User: The target is a DUF1579 domain-containing protein from Gammaproteobacteria.

Target sequence: MKAFLVLIVLAFSVHAEKSYQISANAPEQTKHYAPLLGEWTITDSSLDKEGNWQQGRGADWNWYTILDGHAIQDDWISPSLSVEVEEGKRGFGTNIRIYNPTDKRWNQIWVSSNSRKFDNFTATFIDGKIVMRGFYVGNETRVTFYDMKENTFDWKMEFQDKDNPEVWKEVYRIHGDRKK

Starting minibinder sequence: SRADALKKLKYQFQWFAIRQGFMDDEDEAEFRELAAEAGLTDDEIEAIVAYLKAGQSDPDALEDLLADARRR

Folding the sequences together gives this model.
């Protein structure tokens, strides 16, 4: 009885915990993502082909540290686990993000159960915002995290116009509300 | 037009990839109307519907399916 209870408690504890600590030995810039650490409820919308914004399915978006506090990972589950869906009808993804002080930028991959690809991005921190760049779903892509506060943040995805590189069109929006 | 239908299909596919969405009945009805206008064959339509209903949205796979229709 006692050995069985100890085993159950230890297994539960190991599986339940995420780290939220950034290593003192990591580059100081690892703290660029510190405001986002934790668990978030997401509302989202996208631009349709008629130019109207349509509400998305929402998500859980959970941010934590990995690699002994040297890197940031986030997990995306859409729709939120609190929303009932038919079995097998959730989307899942993860980002792994690490700062490279030699290049003075973040390296990042996005991995999704739907596309089964690694999508590469880089990011920098400018004027209180995180700005990502990459090539995504056939488009030169810019993503911005902005208005990052203790319990909310905003996020947008933009595609570069193929003929005019100074023109960026917003196609997807996220608003985060911190859980707990 | 055919060209307009192909463009709208591309936007629909982009949306599934971004949202990690699954094709519902309204999406399917819209897809089938656009696909017929674009000149996709019945076999192509059923393959894409099955693909999107499984929640798969690799943009390269979807573009390959449209490339054949575009060439015709």
């Amino acid at each position: 009885m006692k050995a069985f209870l100890v085993l159950i408690v230890l297994a539960f504890s190991v599986h339940a915990e995420k780290s939220y600590q950034i290593s003192a030995n990591a580059p100081e810039q690892t703290k660029h993502y510190a405001p986002l650490l934790g668990e978030w409820t997401i509302t989202d919308s996208s631009l349709d082909k008629e130019g109207n914004w349509q509400q998305g399915r929402g998500a859980d978006w959970n941010w934590y540290t990995i690699l002994d506090g040297h890197a940031i990972q986030d997990d995306w589950i859409s729709p939120s686990l609190s929303v009932e869906v038919e079995e097998g009808k959730r989307g899942f993804g993860t980002n792994i993000r690490i700062y490279n002080p030699t290049d003075k930028r973040w390296n990042q991959i996005w991995v999704s159960s739907n596309s089964r690809k690694f999508d590469n991005f880089t990011a920098t921190f400018i004027d209180g915002k995180i700005v990502m760049r990459g090539f995504y779903v056939g488009n030169e892509t810019r993503v911005t995290f902005y208005d990052m506060k203790e319990n909310t943040f905003d996020w947008k995805m933009e595609f570069q116009d193929k003929d005019n590189p100074e023109v960026w069109k917003e196609v997807y929006r996220i608003h985060g509300d911190r859980k707990k | 037009s055919r060209a307009d239908a192909l463009k709208k299909l591309k936007y629909q596919f982009q949306w599934f990839a971004i949202r990690q969405g699954f094709m519902d009945d309204e999406d399917e009805a819209e897809f089938r109307e656009l696909a017929a206008e674009a000149g996709l064959t019945d076999d192509e339509i059923e393959a894409i519907v099955a693909y999107l209903k499984a929640g798969q949205s690799d943009p390269d796979a979807l573009e390959d399916l449209l490339a054949d229709a575009r060439r015709r």

Model: Every structure and outcome here is a computed prediction, not a laboratory measurement.

User: Round 1 is D58→Y. The binder's loop residue D58 lies against the target's K117 in a salt bridge. Would you expect this mutation to loosen the hold?

Model: Yes, the predicted hold loosens, and the starting design remains the current lead. The model cannot place the variant reliably, but tyrosine lacks the negative charge that complements a lysine, which may contribute.

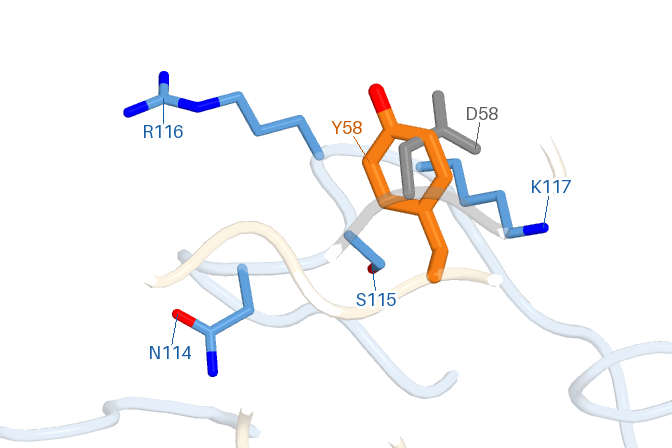
D58→Y near the target's N114 and K117, with the old side chain gray, the new one orange and target residues blue. These views use one predicted model apiece and draw its polar contacts as dashes; the text follows the consensus of the predictions, so the two can differ.

User: Round 2 combines G55→A and D60→E. Loop residue G55 hydrogen-bonds through its backbone to the target's N114, while D60 in helix 4 pairs with the target's K117. Is the variant predicted to bind more strongly?

Model: No, it appears weaker, and no dependable pose emerges. Alanine might restrict a loop that needs glycine's flexibility, but this round cannot separate the mutations.

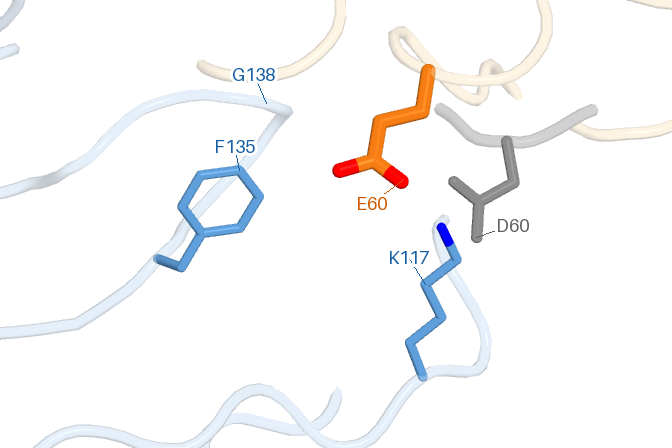
D60→E with the target's K117, F135 and G138.

User: Round 3 tries I18→F and Q20→I. I18 in helix 1 touches the target's F159 and Y172. Loop residue Q20 hydrogen-bonds to the target's R57, W76, F92 and N114, and rests on W110. Does the pair help or hurt?

Model: It hurts predicted binding, leaving the docking uncertain. Either a bulkier residue at 18 or a shorter, branched one at 20 could spoil the fit.

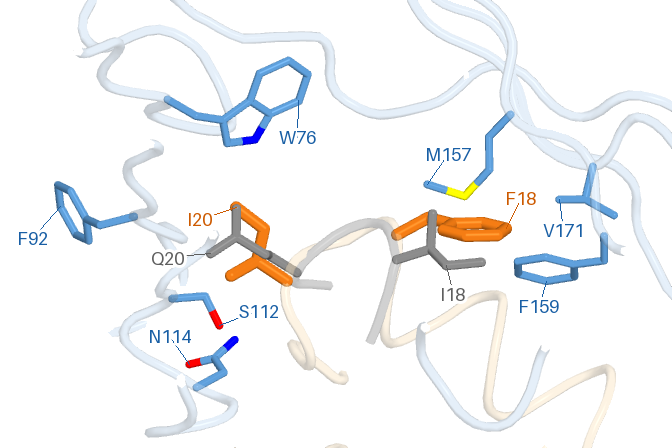
Q20→I and I18→F among the target's W76, F92, N114 and F159.

User: Round 4 brings R19→H and K53→W. R19 in helix 1 grazes the target's S46, G56, R57 and S78, and the backbone of K53 in helix 3 hydrogen-bonds to the target's K89. Describe how this variant compares with the current lead.

Model: It is predicted to bind far more weakly. Flexible, positive side chains give way to rings, but without a trustworthy pose the cause stays open.

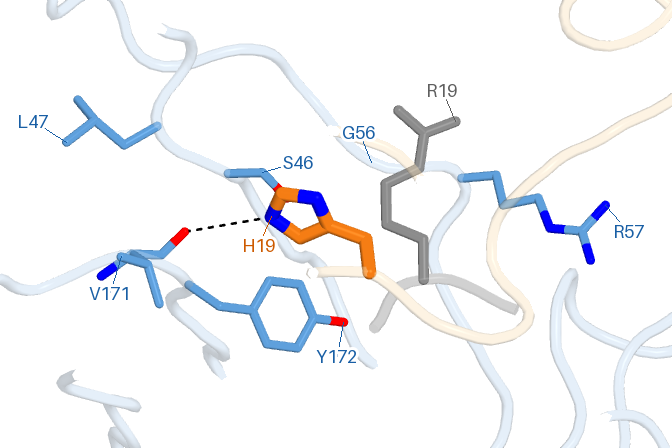
R19→H beside the target's S46, G56 and R57.

User: Round 5 is D60→E alone, at the salt bridge to the target's K117. Should it loosen the hold?

Model: No, the predicted hold is about the same, and the mutation is not kept. Glutamate preserves the bridge, and the binder's Y11 gains contacts with the target's L47 and D48. This suggests that G55→A was the problem in round 2.

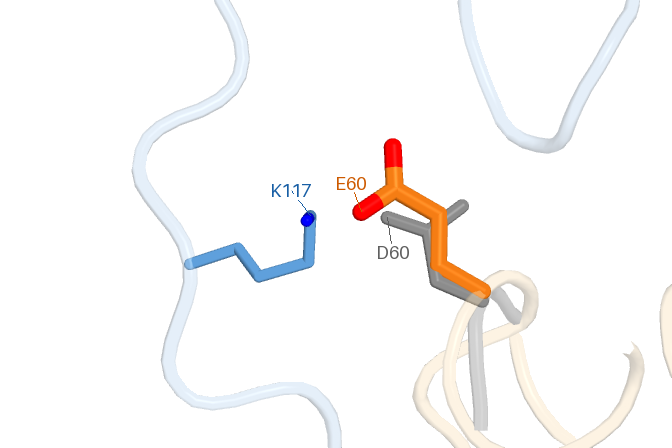
D60→E next to the target's K117.

User: Round 6 pairs Q20→M with P59→S. Q20 makes the hydrogen bonds around the target's W76, and P59 in helix 4 touches the target's V137. Is stronger binding predicted?

Model: Yes, it appears much stronger, and this becomes the current lead. M20 keeps the backbone bond to the target's R57 and nestles against W76, G91, F92, W110 and N114. S59 still touches V137, and the binder's Y11 bonds to the target's backbone at L47 and D48. A flexible, nonpolar side chain plausibly suits this aromatic pocket, though the mutations share the credit.

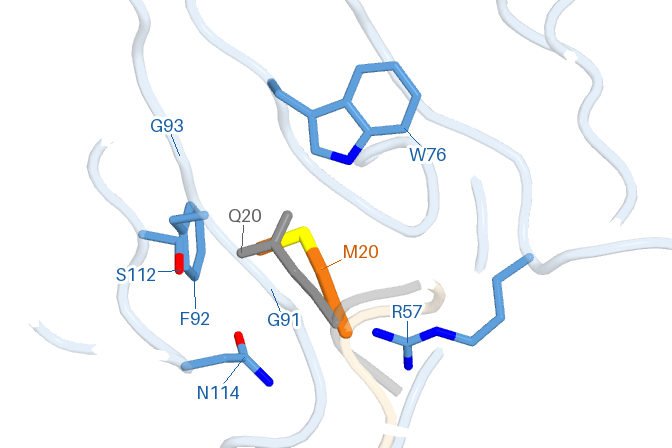
Q20→M surrounded by the target's W76, G91, F92 and N114.

User: Round 7 tests M20→S and S57→T. M20 occupies that pocket, and loop residue S57 makes a backbone-to-backbone hydrogen bond with the target's N114. Do they help or hurt?

Model: They hurt badly in the prediction, and no convincing complex forms. Serine is probably too small to fill the pocket, although threonine's part is unresolved.

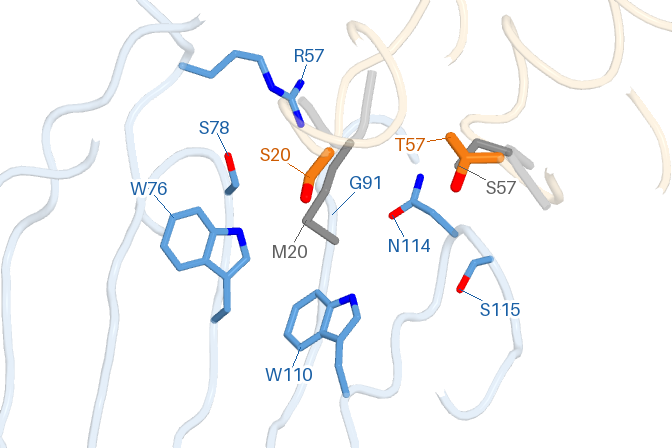
M20→S and S57→T near the target's W76, W110 and N114.

User: Round 8 makes I18→F and F22→M. I18 now touches the target's V137, F159 and Y172, and loop residue F22 lies on the target's K89 and R90. How does the variant compare with the current lead?

Model: Its modelled binding is far weaker. F18 reaches the target's S46, M157 and V171 as well as F159 and Y172, while M22 touches R57 and K89. The binder's Y11 loses its backbone bonds to the target, and W15 leaves the target's S46. The larger ring may displace helix 1, though losing F22 could also matter.

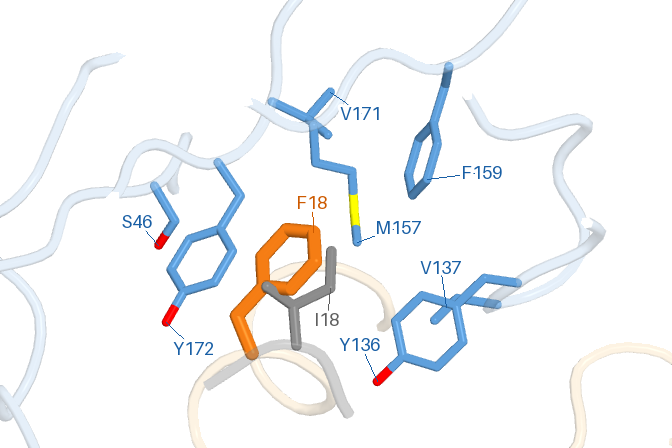
I18→F among the target's M157, F159, V171 and Y172.

User: Round 9 is I18→Y with R19→Y. I18 sits on the same hydrophobic patch, and R19 now hydrogen-bonds to the target's S46 and Q55 backbone. Would you expect a looser hold?

Model: Yes, a much looser one is predicted, with no reliable pose. Every variant with a ring at 18 or 19 has fared poorly, hinting at limited room, but each carried a second mutation.

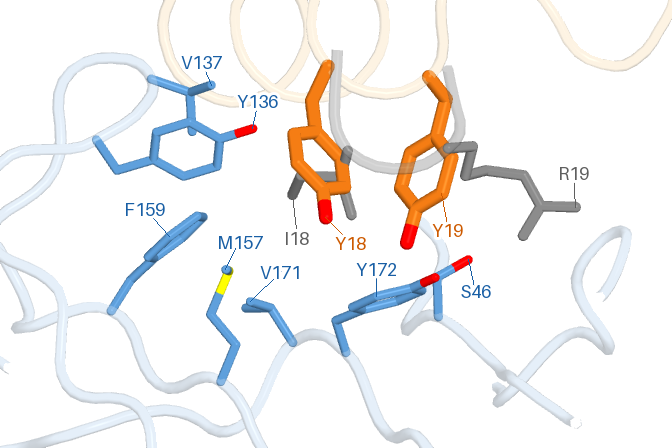
R19→Y and I18→Y near the target's S46, F159 and Y172.

User: Round 10 combines W15→L and S57→T. W15 in helix 1 rests on the target's S46, D48 and Q54, and S57 has its backbone bond to N114. Is this predicted to bind more strongly?

Model: Yes, it appears stronger and becomes the current lead. L15 only brushes the target, and T57 keeps the backbone bond. The binder's Y11 loses its bond to the target's D48 but settles onto L47 and V171, and the binder's K8 regains contact with the target's K49. Less bulk at 15 may let the helix seat better, though neither mutation is isolated. Threonine's acceptance also points to M20→S as the trouble in round 7.

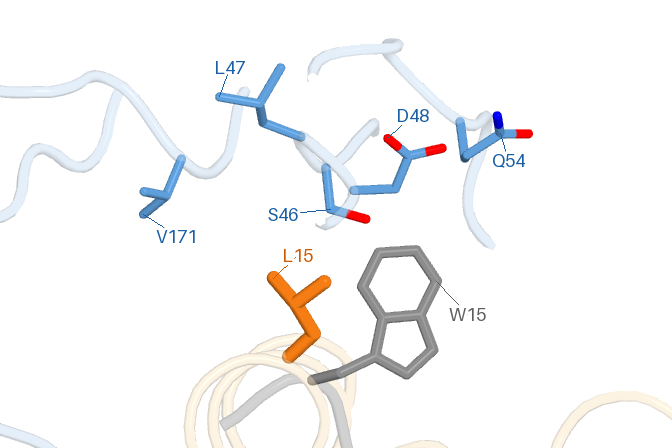
W15→L beside the target's S46, L47, D48 and Q54.

User: Round 11 tries Y11→L and F22→T. Y11 in helix 1 bonds to the target's L47 backbone and touches D48, K49 and V171. F22 covers the target's G88, K89 and R90. Help or hurt?

Model: Predicted binding is hurt severely. L11 hardly reaches the target, T22 touches only K89, and the binder's Q14 and K53 lose hydrogen bonds. Both replacements probably offer too little surface compared with the rings.

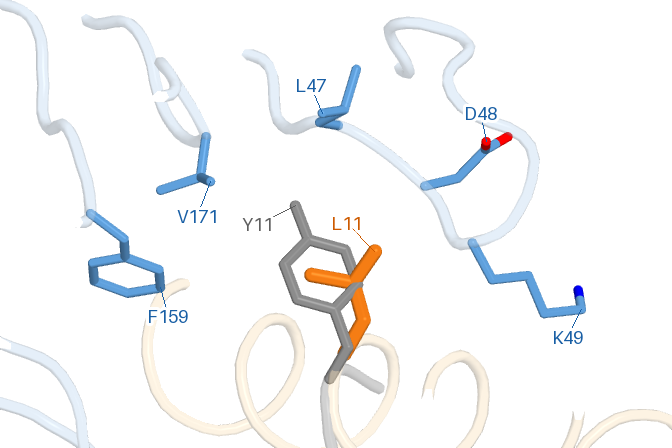
Y11→L with the target's L47, D48, K49 and V171.

User: Round 12 pairs M20→Y, in the aromatic pocket, with D58→N, at a salt bridge to the target's K117. Describe its binding against the current lead.

Model: It is predicted to be far weaker. Y20 gains the target's S112 but loses F92, and N58 touches K117 without the bridge. Both a poorer pocket fit and the missing charge could contribute.

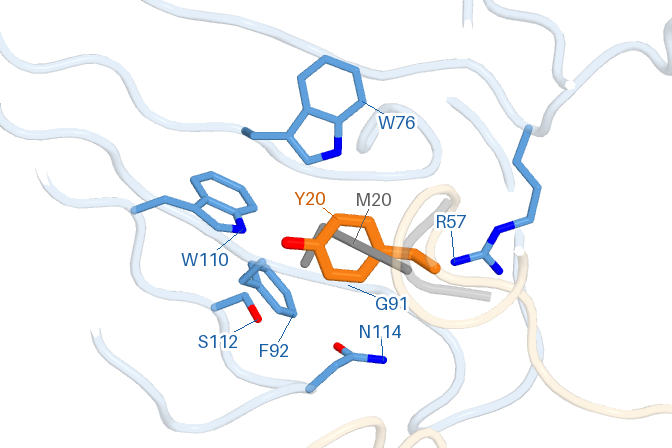
M20→Y among the target's W76, F92, W110 and S112.

User: Round 13 is Y11→R alone, replacing the tyrosine that spans the target's L47 to K49 and V171. Would that loosen the hold?

Model: Yes, the modelled hold loosens greatly. R11 touches only the target's K49, and the bond to L47 disappears. Like leucine, arginine apparently cannot replace the ring and hydroxyl, and it puts a positive charge beside a lysine.

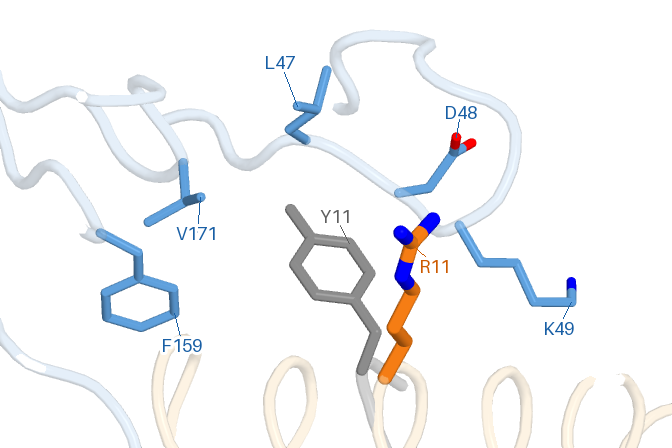
Y11→R near the target's L47, K49 and V171.

User: Round 14 is M20→E, where methionine contacts the target's W76, G91, F92, W110 and N114. Is the variant predicted to bind more strongly?

Model: No, it appears weaker. E20 keeps the backbone bond to the target's R57 and hydrogen-bonds to S112, but of the old packing only W110 remains. That new bond probably cannot repay lost packing and a charge among aromatic rings.

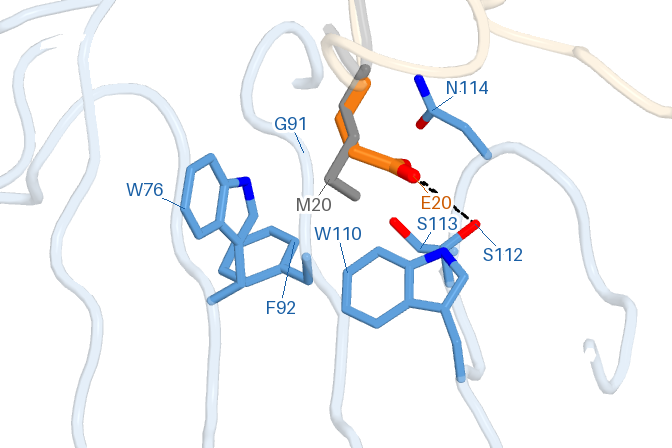
M20→E beside the target's W76, W110 and S112.

User: Round 15 makes L15→F and E30→H. L15 skims the target's S46 to D48 and V171, while E30 in helix 2 forms a salt bridge with the target's K49. Do these help or hurt?

Model: They hurt predicted binding greatly. F15 presses on the target's S46 to D48, but H30 loses the bridge, and the binder's K8, Y11 and I18 each give up some packing. Renewed bulk at 15 may lift the helix, although the lost charge is an equally plausible cause.

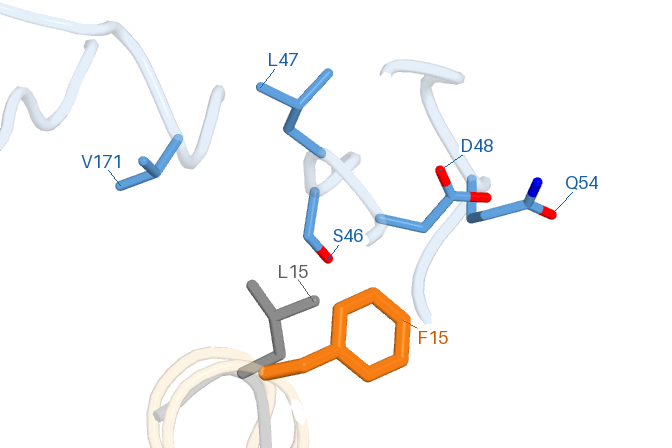
L15→F against the target's S46, L47 and D48.

User: Round 16 combines A17→E and T57→R. A17 in helix 1 is in faint contact with the target's Y136 and V137, and T57 holds the backbone bond to N114. How does it compare with the current lead?

Model: It is predicted to bind about equally, so neither mutation is kept. E17 forms a salt bridge with the target's K117 but also approaches the negative D119. R57 in the binder keeps the backbone bond, while its K53 loses the bond to the target's K89. Gains and losses may cancel.

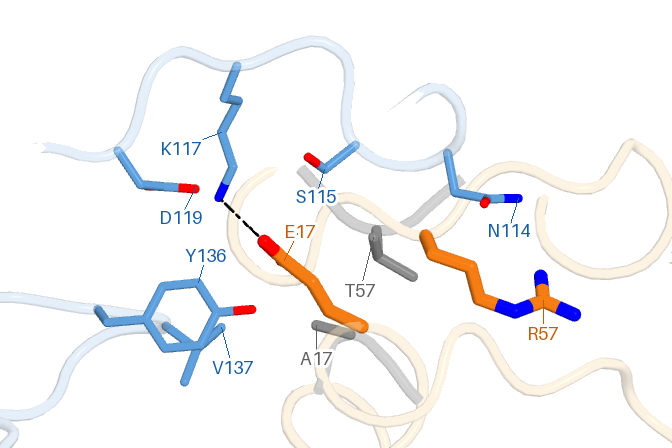
A17→E and T57→R near the target's N114, K117, D119 and V137.

User: Round 17 is F13→M, at a helix 1 position with no consistent target contact. Would you expect it to loosen the hold?

Model: No, the predicted hold tightens, making this the current lead. M13 makes no lasting contact either, so the interface does not explain the gain. An effect on the binder's own packing is possible.

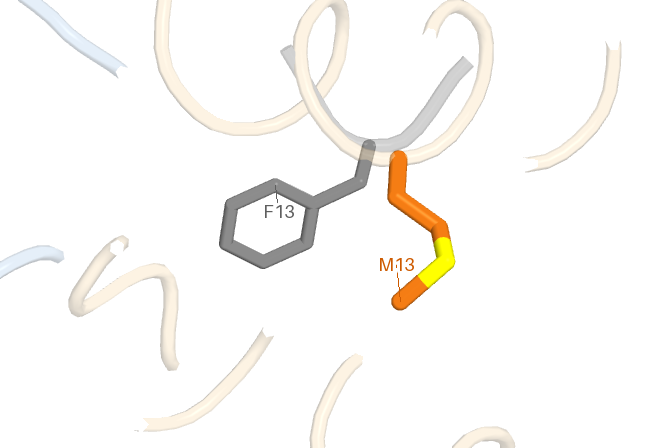
F13→M, with no target residue close enough to be drawn.

User: Round 18 is M20→Y alone, replacing the methionine in the pocket around the target's W76 and W110. Is stronger binding predicted?

Model: No, it appears weaker. Y20 touches the target's W76 and hydrogen-bonds to W110, but loses G91, F92 and N114. The rigid ring seems to fit less well than methionine. The drop is smaller than in round 12, suggesting that D58→N added harm there, though the leads differed.

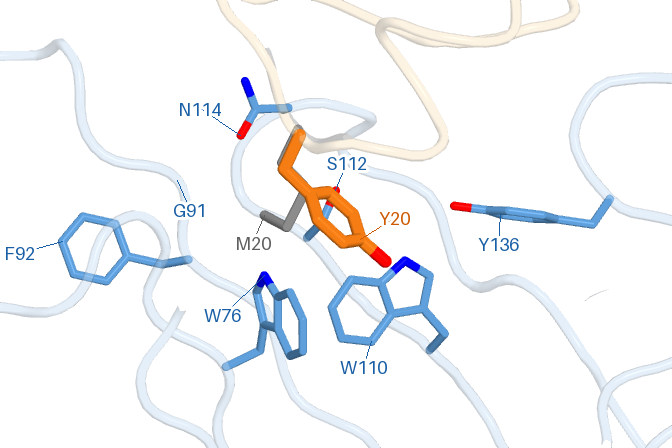
M20→Y with the target's W76, F92, W110 and N114.

User: Which design is best overall, and what does this target want from a binder?

Model: The round 17 design is best, carrying F13→M, W15→L, Q20→M, S57→T and P59→S. It is predicted to bind far better than the start, with a confidently modelled interface.

Final sequence: SRADALKKLKYQMQLFAIRMGFMDDEDEAEFRELAAEAGLTDDEIEAIVAYLKAGQTDSDALEDLLADARRR

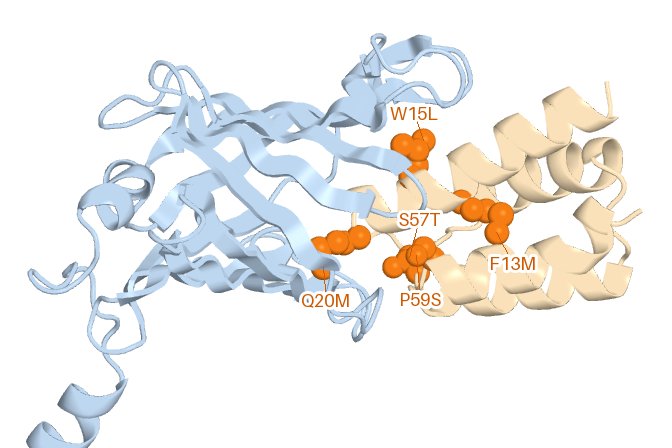
The final complex, with the target pale blue, the binder pale orange and side chains that differ from the start as orange spheres.

The predictions most clearly favor methionine at binder position 20, flexible and uncharged in the target's W76, F92 and W110 pocket, and tyrosine at 11, bonding to the target's L47 backbone. They also favor methionine at 13, for reasons the contacts leave unclear.

Paired mutations give less certain support for leucine at 15, isoleucine at 18 against the target's F159 and Y172, arginine at 19 by its S46, and phenylalanine at 22 over its G88 to R90. Acidic side chains suit the target's lysines, with E30 facing K49, and D58 and either acid at 60 facing K117. The binder loop along the target's N114 binds largely through its backbone, apparently preferring glycine at 55 while tolerating several residues at 57.

The predictions argue against small, charged or aromatic replacements at 20, losing the tyrosine at 11, rings at 15, 18 or 19, and removing the acids that meet those lysines.